# Fitting a minibinder to a cellobiose PTS IIA component

The target is the IIA component of a bacterial cellobiose porter from the phosphotransferase system (PTS) family. Its site is mostly helical, and a 67-residue minibinder meets it with two helices.

Target sequence: MKKEDLQLAAFEIILNSGNARTLVHEAFNAMRDKNNQLAKQKLQEANDELLKAHQAQTDLLQEYANGTEIEMEIIMVHAQDHLMTTMTLREVAIEMLTLYQKVNEKGISS

Starting binder sequence: SEELRSELLSIARAAAIRVTASDASLESAREFNRAAQELKDAVKRGDDEEALRRFERVMRLARRILQ

Folding the sequences together gives this model.
Amino acid sequence: MKKEDLQLAAFEIILNSGNARTLVHEAFNAMRDKNNQLAKQKLQEANDELLKAHQAQTDLLQEYANGTEIEMEIIMVHAQDHLMTTMTLREVAIEMLTLYQKVNEKGISS
Amino acid sequence: SEELRSELLSIARAAAIRVTASDASLESAREFNRAAQELKDAVKRGDDEEALRRFERVMRLARRILQ
Repeated sequence: MKKEDLQLAAFEIILNSGNARTLVHEAFNAMRDKNNQLAKQKLQEANDELLKAHQAQTDLLQEYANGTEIEMEIIMVHAQDHLMTTMTLREVAIEMLTLYQKVNEKGISS
Repeated sequence: SEELRSELLSIARAAAIRVTASDASLESAREFNRAAQELKDAVKRGDDEEALRRFERVMRLARRILQ
């Protein structure tokens, strides 16, 4: 694998994870505004971004498994950590959405 | 060149890590992410001049966010 390709893959993981993180925070804002439909949409968009990041990570691991030498860099470890923490944040946001939906169904308005 | 594009990505990546750890507003984060996407696309096309222009925008936004 060329050095440029490794840098692009690491950049893509960080970029898509960062996009997803922003979308998760927008979902939290929507939950506070009682707009559960928008929150659900934002969490779906975040999932789409995380799937892109996960695919990039999987492709790199596949190249390594096929005998391609990939020098493990601190940057790749950090990119994986960023991806995993963002996935966890989204999972928490999904549980929070479920809670907000239940509260809204009971019609608590005061 | 490939060396230039690789170096631009390396520097921009370090900035993106710091921006993610910062207290950037959602608006600033979205603006930075958009600029970073444009840089990535320019690098994938092999367009050195465009990559440099997008890199400069990424770094300008990072300085504003991190100051």

On the target, the nonpolar L8, F11, I14 and L15 lie between E4 and Q7 at one end and N19, T22 and E26 at the other, with I75, H78 and H82 alongside. Every structure and outcome here is computed, and none has been confirmed by experiment.

Each mutant is made from the best design so far, the incumbent, and compared with it. Replacements are always in the binder and carry forward only when the mutant becomes the incumbent.

## Polar contacts on both helices

Binder S10 grazes target Q7, and binder T20 rests against target H82. What do S10E and T20Q do together?

Prediction: The mutant comes out ahead and becomes the incumbent. E10 lies against target Q7, while Q20 reaches target G18 and hydrogen-bonds to target H82 and the I14 backbone. Longer side chains plausibly close gaps, though the pair does not separate their contributions.

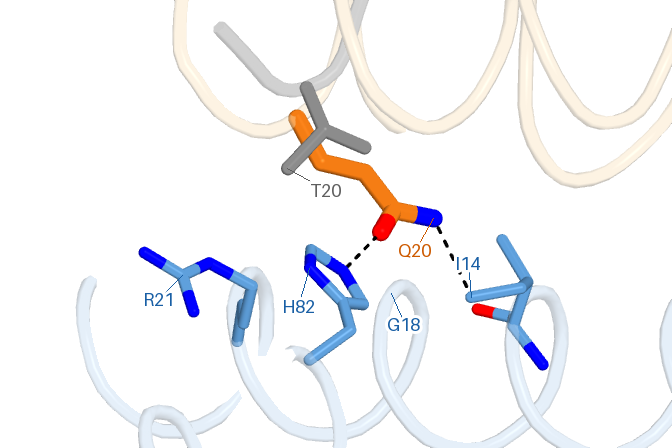
T20Q beside target I14, G18, R21 and H82, with the old side chain gray, the new one orange and target residues blue. Dashes in these pictures mark polar contacts in a single prediction; the text counts only contacts that most of the models share.

Binder E10 now touches target Q7, and binder K44 leans on target L8. How does E10S with K44M fare?

Prediction: It draws about level, so the incumbent stays. S10 again only brushes target Q7, and M44 keeps the contact with target L8. Methionine and the carbon stem of lysine may serve equally against leucine.

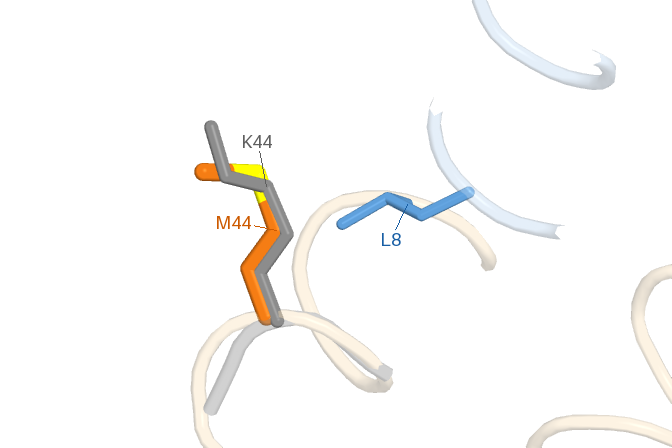
K44M beside target L8.

Binder N33 hydrogen-bonds to target N19 and T22. What follows from shortening it with N33S?

Prediction: Little changes, and N33 is retained. Serine bonds only to target N19, suggesting that the second hydrogen bond is dispensable.

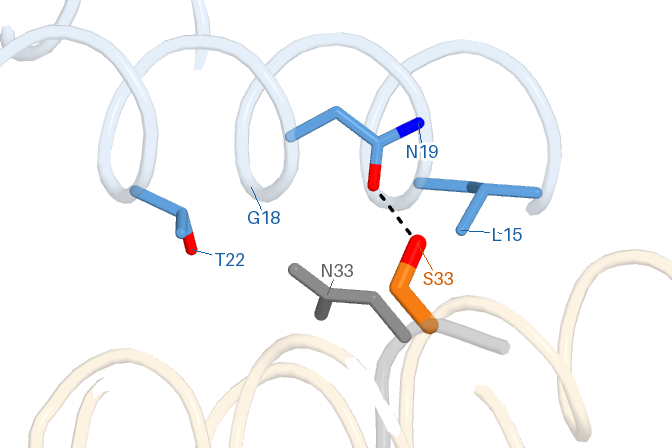
N33S with target L15, G18, N19 and T22.

## The middle of the interface and its flanks

Binder A12 sits against target F11, while binder N33 bridges target N19 and T22. What happens with A12K and N33Q?

Prediction: The mutant comes out far behind. It has no reliable placement on the target, so new contacts cannot be read. Lysine may crowd the aromatic ring, but the longer glutamine could also contribute.

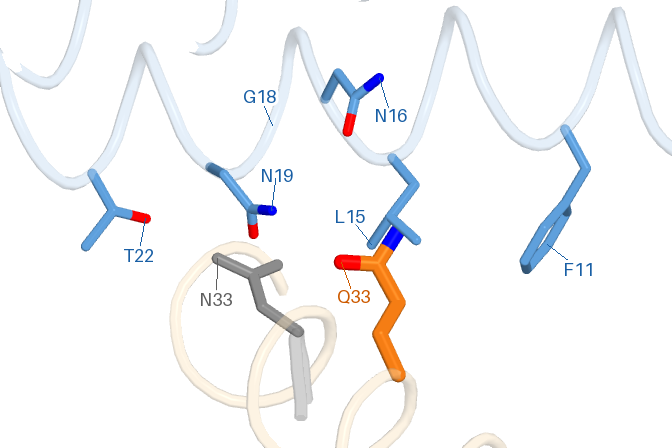
N33Q laid onto the earlier design's pose, with target F11, L15, N16, G18, N19 and T22.

Binder I17 makes a nonpolar contact with target I14. Where does I17R land?

Prediction: Behind the incumbent. Arginine touches target I14, H78 and H82 and hydrogen-bonds to the last, while binder K40 loses a salt bridge to target E12. The cost of partly burying a charge may outweigh the added contacts.

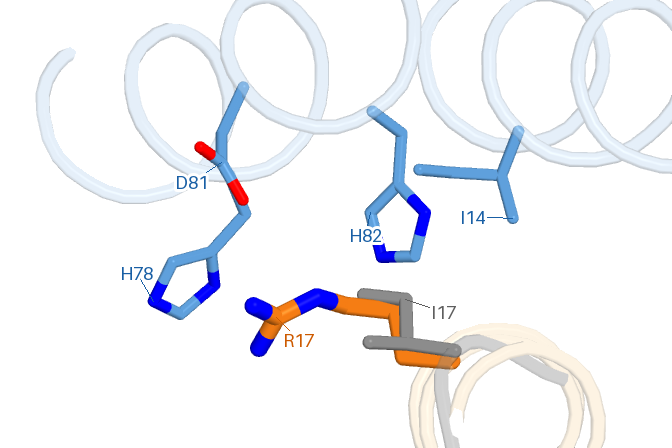
I17R among target I14, H78, D81 and H82.

Binder R30 forms a salt bridge with target E26, a turn away from binder N33 and its bonds to target N19 and T22. What comes of R30H with N33D?

Prediction: This pair falls far behind, and the binder's position becomes uncertain. Losing a positive charge and adding a negative one near a target glutamate is a possible cause, but neither replacement is tested alone.

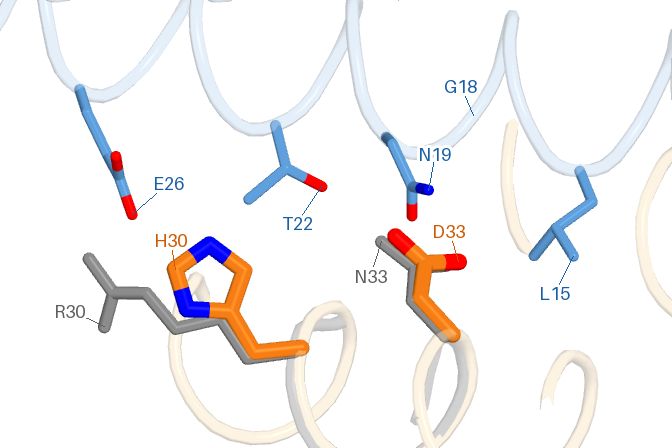
R30H and N33D laid onto the earlier design's pose, with target L15, G18, N19, T22 and E26.

## Helix 1 and its neighbors

The small binder residue S6 lies against target E4. How does S6R compare?

Prediction: It comes out far behind, with no dependable arrangement of the complex. Arginine could in principle pair with glutamate, so the result suggests that space matters more than charge here.

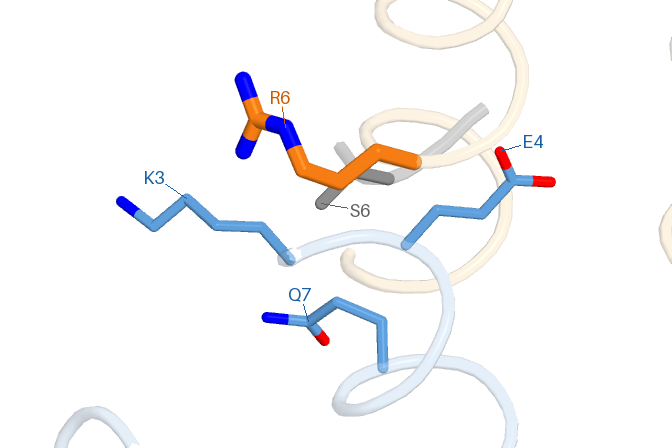
S6R near target K3, E4 and Q7.

Binder E10 contacts target Q7, whereas binder S28 has no consistent target partner. What is the effect of E10S plus S28A?

Prediction: The result is roughly a tie, and the incumbent remains. S10 skims target Q7, and A28 finds no partner either. Two mutants have now surrendered E10 without evident cost, which points toward Q20 as the source of the earlier gain.

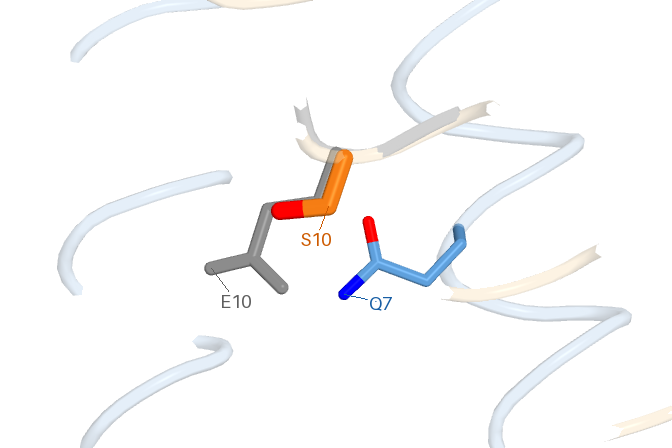
E10S beside target Q7.

Binder R13 hydrogen-bonds to target Q7 and lies across target A10, F11, I14 and I75. Binder Q20 bonds to target H82 and the I14 backbone. What about R13Y with Q20K?

Prediction: The mutant ends up behind. Y13 keeps the nonpolar contacts and bonds to the backbone of target I75 and A79, but K20 merely touches target H82. Losing both glutamine hydrogen bonds may be the cost, although tyrosine could share responsibility.

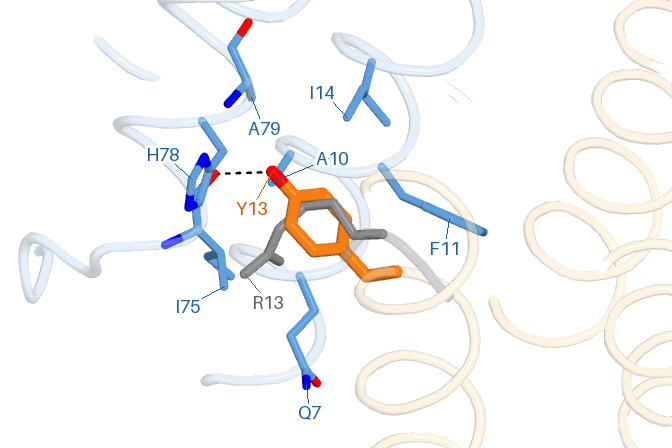
R13Y with target Q7, A10, F11, I14, I75, H78 and A79.

With binder S6 against target E4 and binder N33 bonded to target N19 and T22, how do S6Q and N33L perform?

Prediction: They come out far behind, and no trustworthy complex emerges. Leucine cannot make asparagine's side-chain hydrogen bonds, while glutamine may repeat the crowding suspected for S6R.

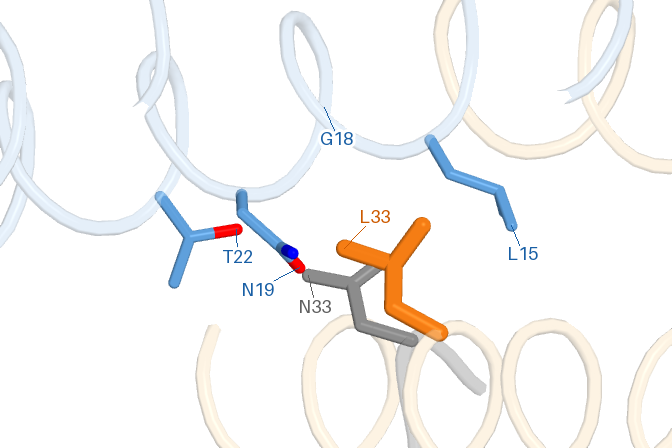
N33L with target L15, G18, N19 and T22.

Binder L9 nestles among target Q7, L8 and F11, one turn from where binder S6 meets target E4. What do S6W and L9W bring?

Prediction: The double tryptophan finishes far behind. Its placement is too uncertain to assign contacts, but two bulky rings may hold the helices apart.

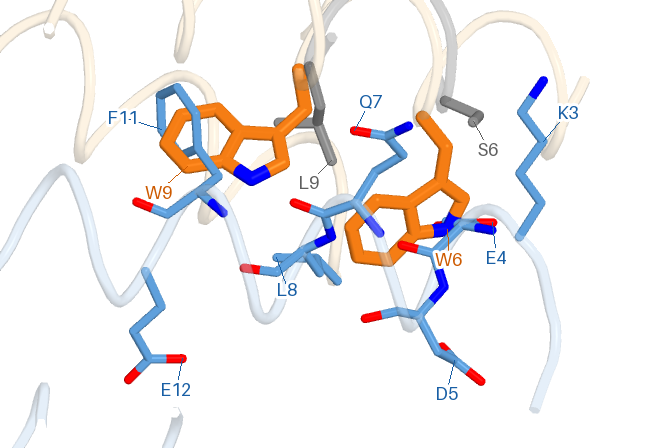
S6W and L9W laid onto the earlier design's pose, with target K3, E4, D5, Q7, L8, F11 and E12.

Binder R13 still bonds to target Q7 and covers target A10, F11, I14 and I75. How does R13I fare?

Prediction: It comes out far ahead and takes over as incumbent. I13 fits against target Q7, F11 and I75. Nearby, binder S6 gains hydrogen bonds to target Q7, while binder E2 and R5 lose some packing. A compact hydrocarbon probably suits this largely nonpolar patch better than a long, charged side chain. The S6 bonds also appear with R13Y and Q20K, so they seem no guarantee of a gain.

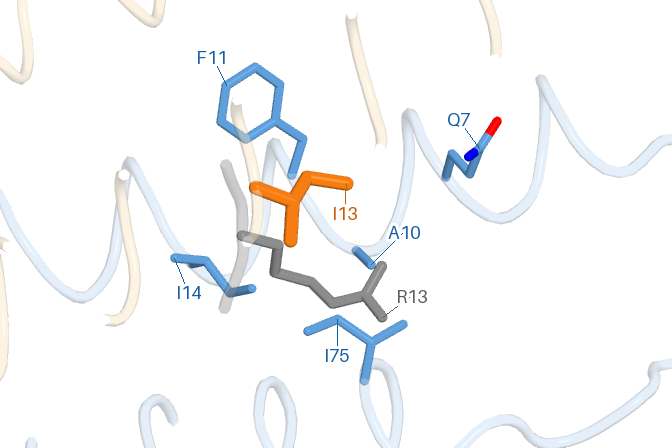
R13I with target Q7, A10, F11, I14 and I75.

## The start of helix 2

Binder L26 touches target T22, H25 and E26. Binder N33 now contacts target L15 and N19, bonding to the backbone of the former. What results from L26F with N33L?

Prediction: The pair comes out behind. F26 loses target E26, and L33 touches target L15, G18 and N19 without the hydrogen bond. That missing bond may matter, though the two effects are entangled.

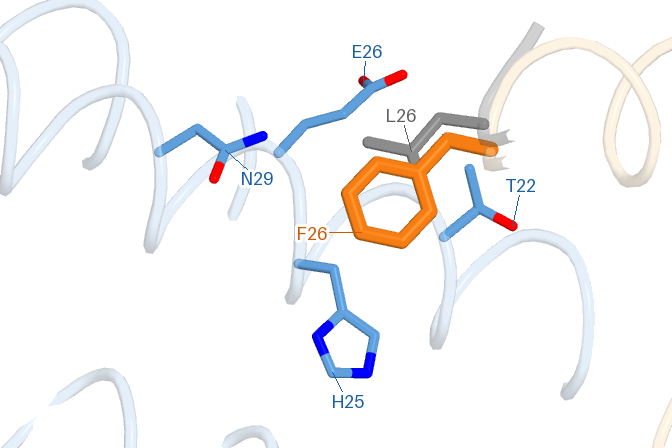
L26F near target T22, H25, E26 and N29.

Binder R5 has a salt bridge to target E4, far from binder L26 and its contacts with target T22, H25 and E26. Where do R5E and L26G leave the design?

Prediction: About even, and neither is carried forward. E5 puts a negative charge near target E4, and G26 scarcely reaches the target. The contacts do not explain the tie, unless both edges contribute little.

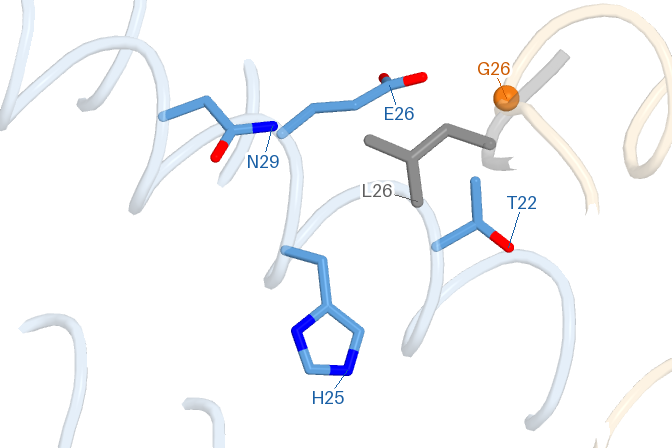
L26G near target T22, H25, E26 and N29.

Binder A29 just brushes target T22, which binder L26 contacts along with target H25 and E26. What is the verdict on L26P with A29Q?

Prediction: This mutant moves ahead and is the new incumbent. P26 touches only target E26, and Q29 remains marginal at target T22, so contacts offer no clear explanation. Proline often suits the beginning of a helix, which is one possibility.

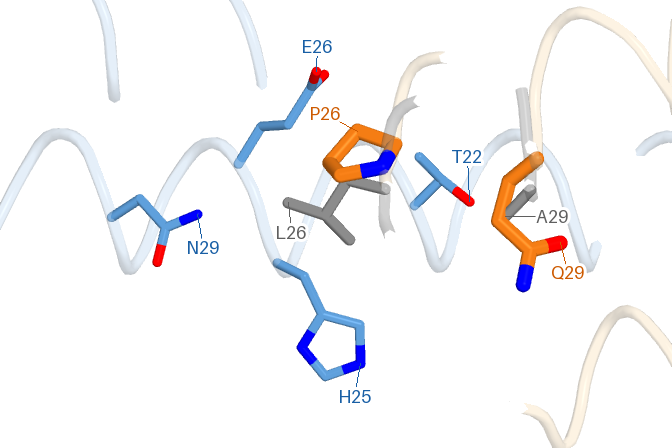
L26P and A29Q with target T22, H25, E26 and N29.

## Around target E4, Q7 and L8

Binder S6 hydrogen-bonds to target Q7 through both backbone and side chain, and binder K44 rests on target L8. How do S6M and K44E compare?

Prediction: They land far behind. M6 touches target K3 and E4 and lacks serine's bonds, while E44 still meets target L8. This fits a need for a small residue at binder position 6, although the charge reversal may also hurt.

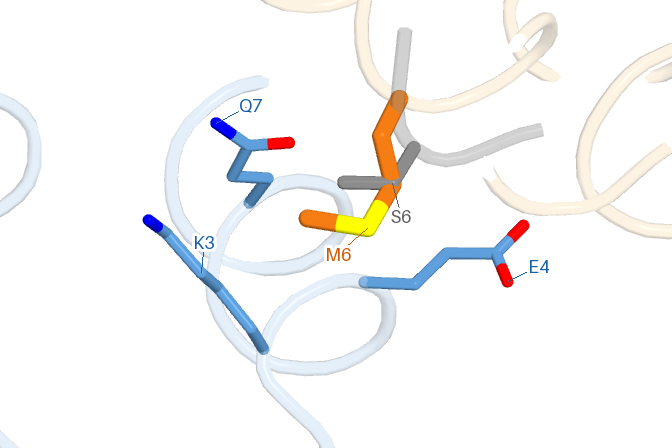
S6M near target K3, E4 and Q7.

Binder R5 pairs with target E4. What does R5K change?

Prediction: The two designs come out about level, and R5 stays. Lysine lies against target E4 and preserves the salt bridge. Since the mutant containing R5E also ties, this position is probably tolerant.

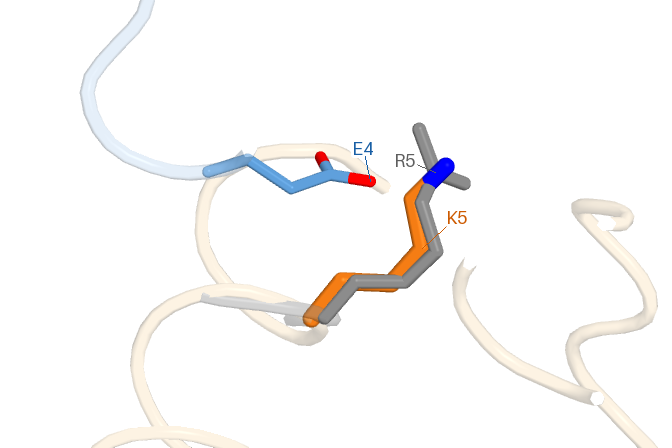
R5K beside target E4.

Binder L9 contacts target Q7, L8 and F11. What happens with L9A?

Prediction: Alanine comes out behind. It keeps target Q7 and F11 but loses target L8, and binder R5 loses its salt bridge. Leucine likely fills a nonpolar space that a methyl group cannot.

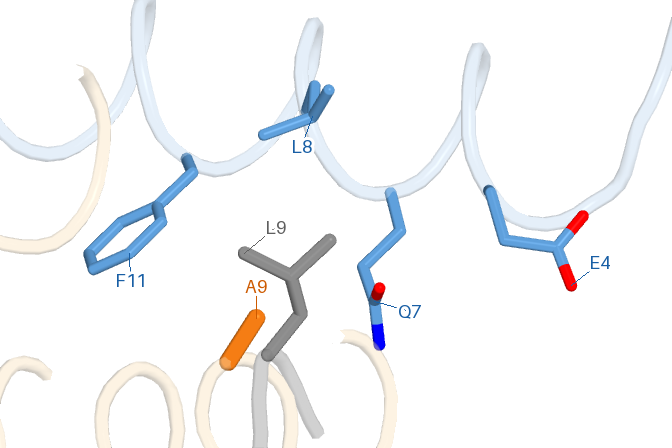
L9A with target E4, Q7, L8 and F11.

## What the target wants from a binder

The best design carries S10E, R13I, T20Q, L26P and A29Q. It comes out far ahead of the start in the prediction, with a confidently modelled interface.

Final binder sequence: SEELRSELLEIAIAAAIRVQASDASPESQREFNRAAQELKDAVKRGDDEEALRRFERVMRLARRILQ

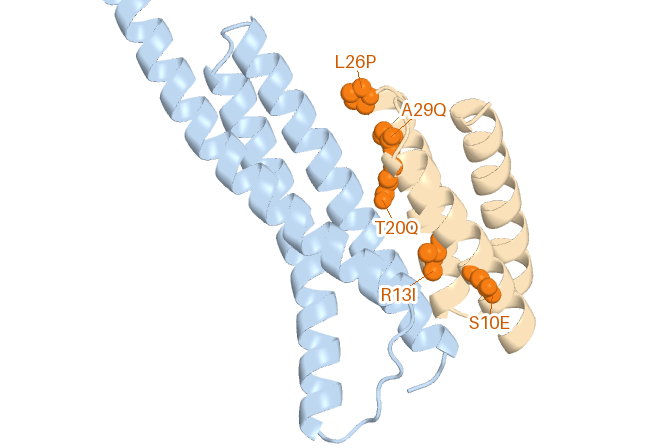
The whole final complex, with the target pale blue, the binder pale orange and side chains that differ from the start as orange spheres.

The predictions favor a nonpolar center around target F11, with leucine at binder position 9 and isoleucine at 13, flanked by binder I17 against target I14. Binder A12 and A36 also meet that ring, though neither is varied alone. Around this center, the favored design uses neutral hydrogen bonders: binder S6 to target Q7, binder Q20 to target H82 and the I14 backbone, and a short polar residue at binder position 33. Binder positions 5 and 10 appear more forgiving, and P26 with Q29 is favored as a pair.

The predictions argue against arginine at binder positions 13 and 17, and against trimming position 9 to alanine. Every mutant that enlarges binder S6 falls far behind, though only S6R isolates that position. Glutamine, aspartate or leucine at binder position 33, lysine at 12 and tryptophan at 9 also merit caution, on the weaker evidence of paired replacements.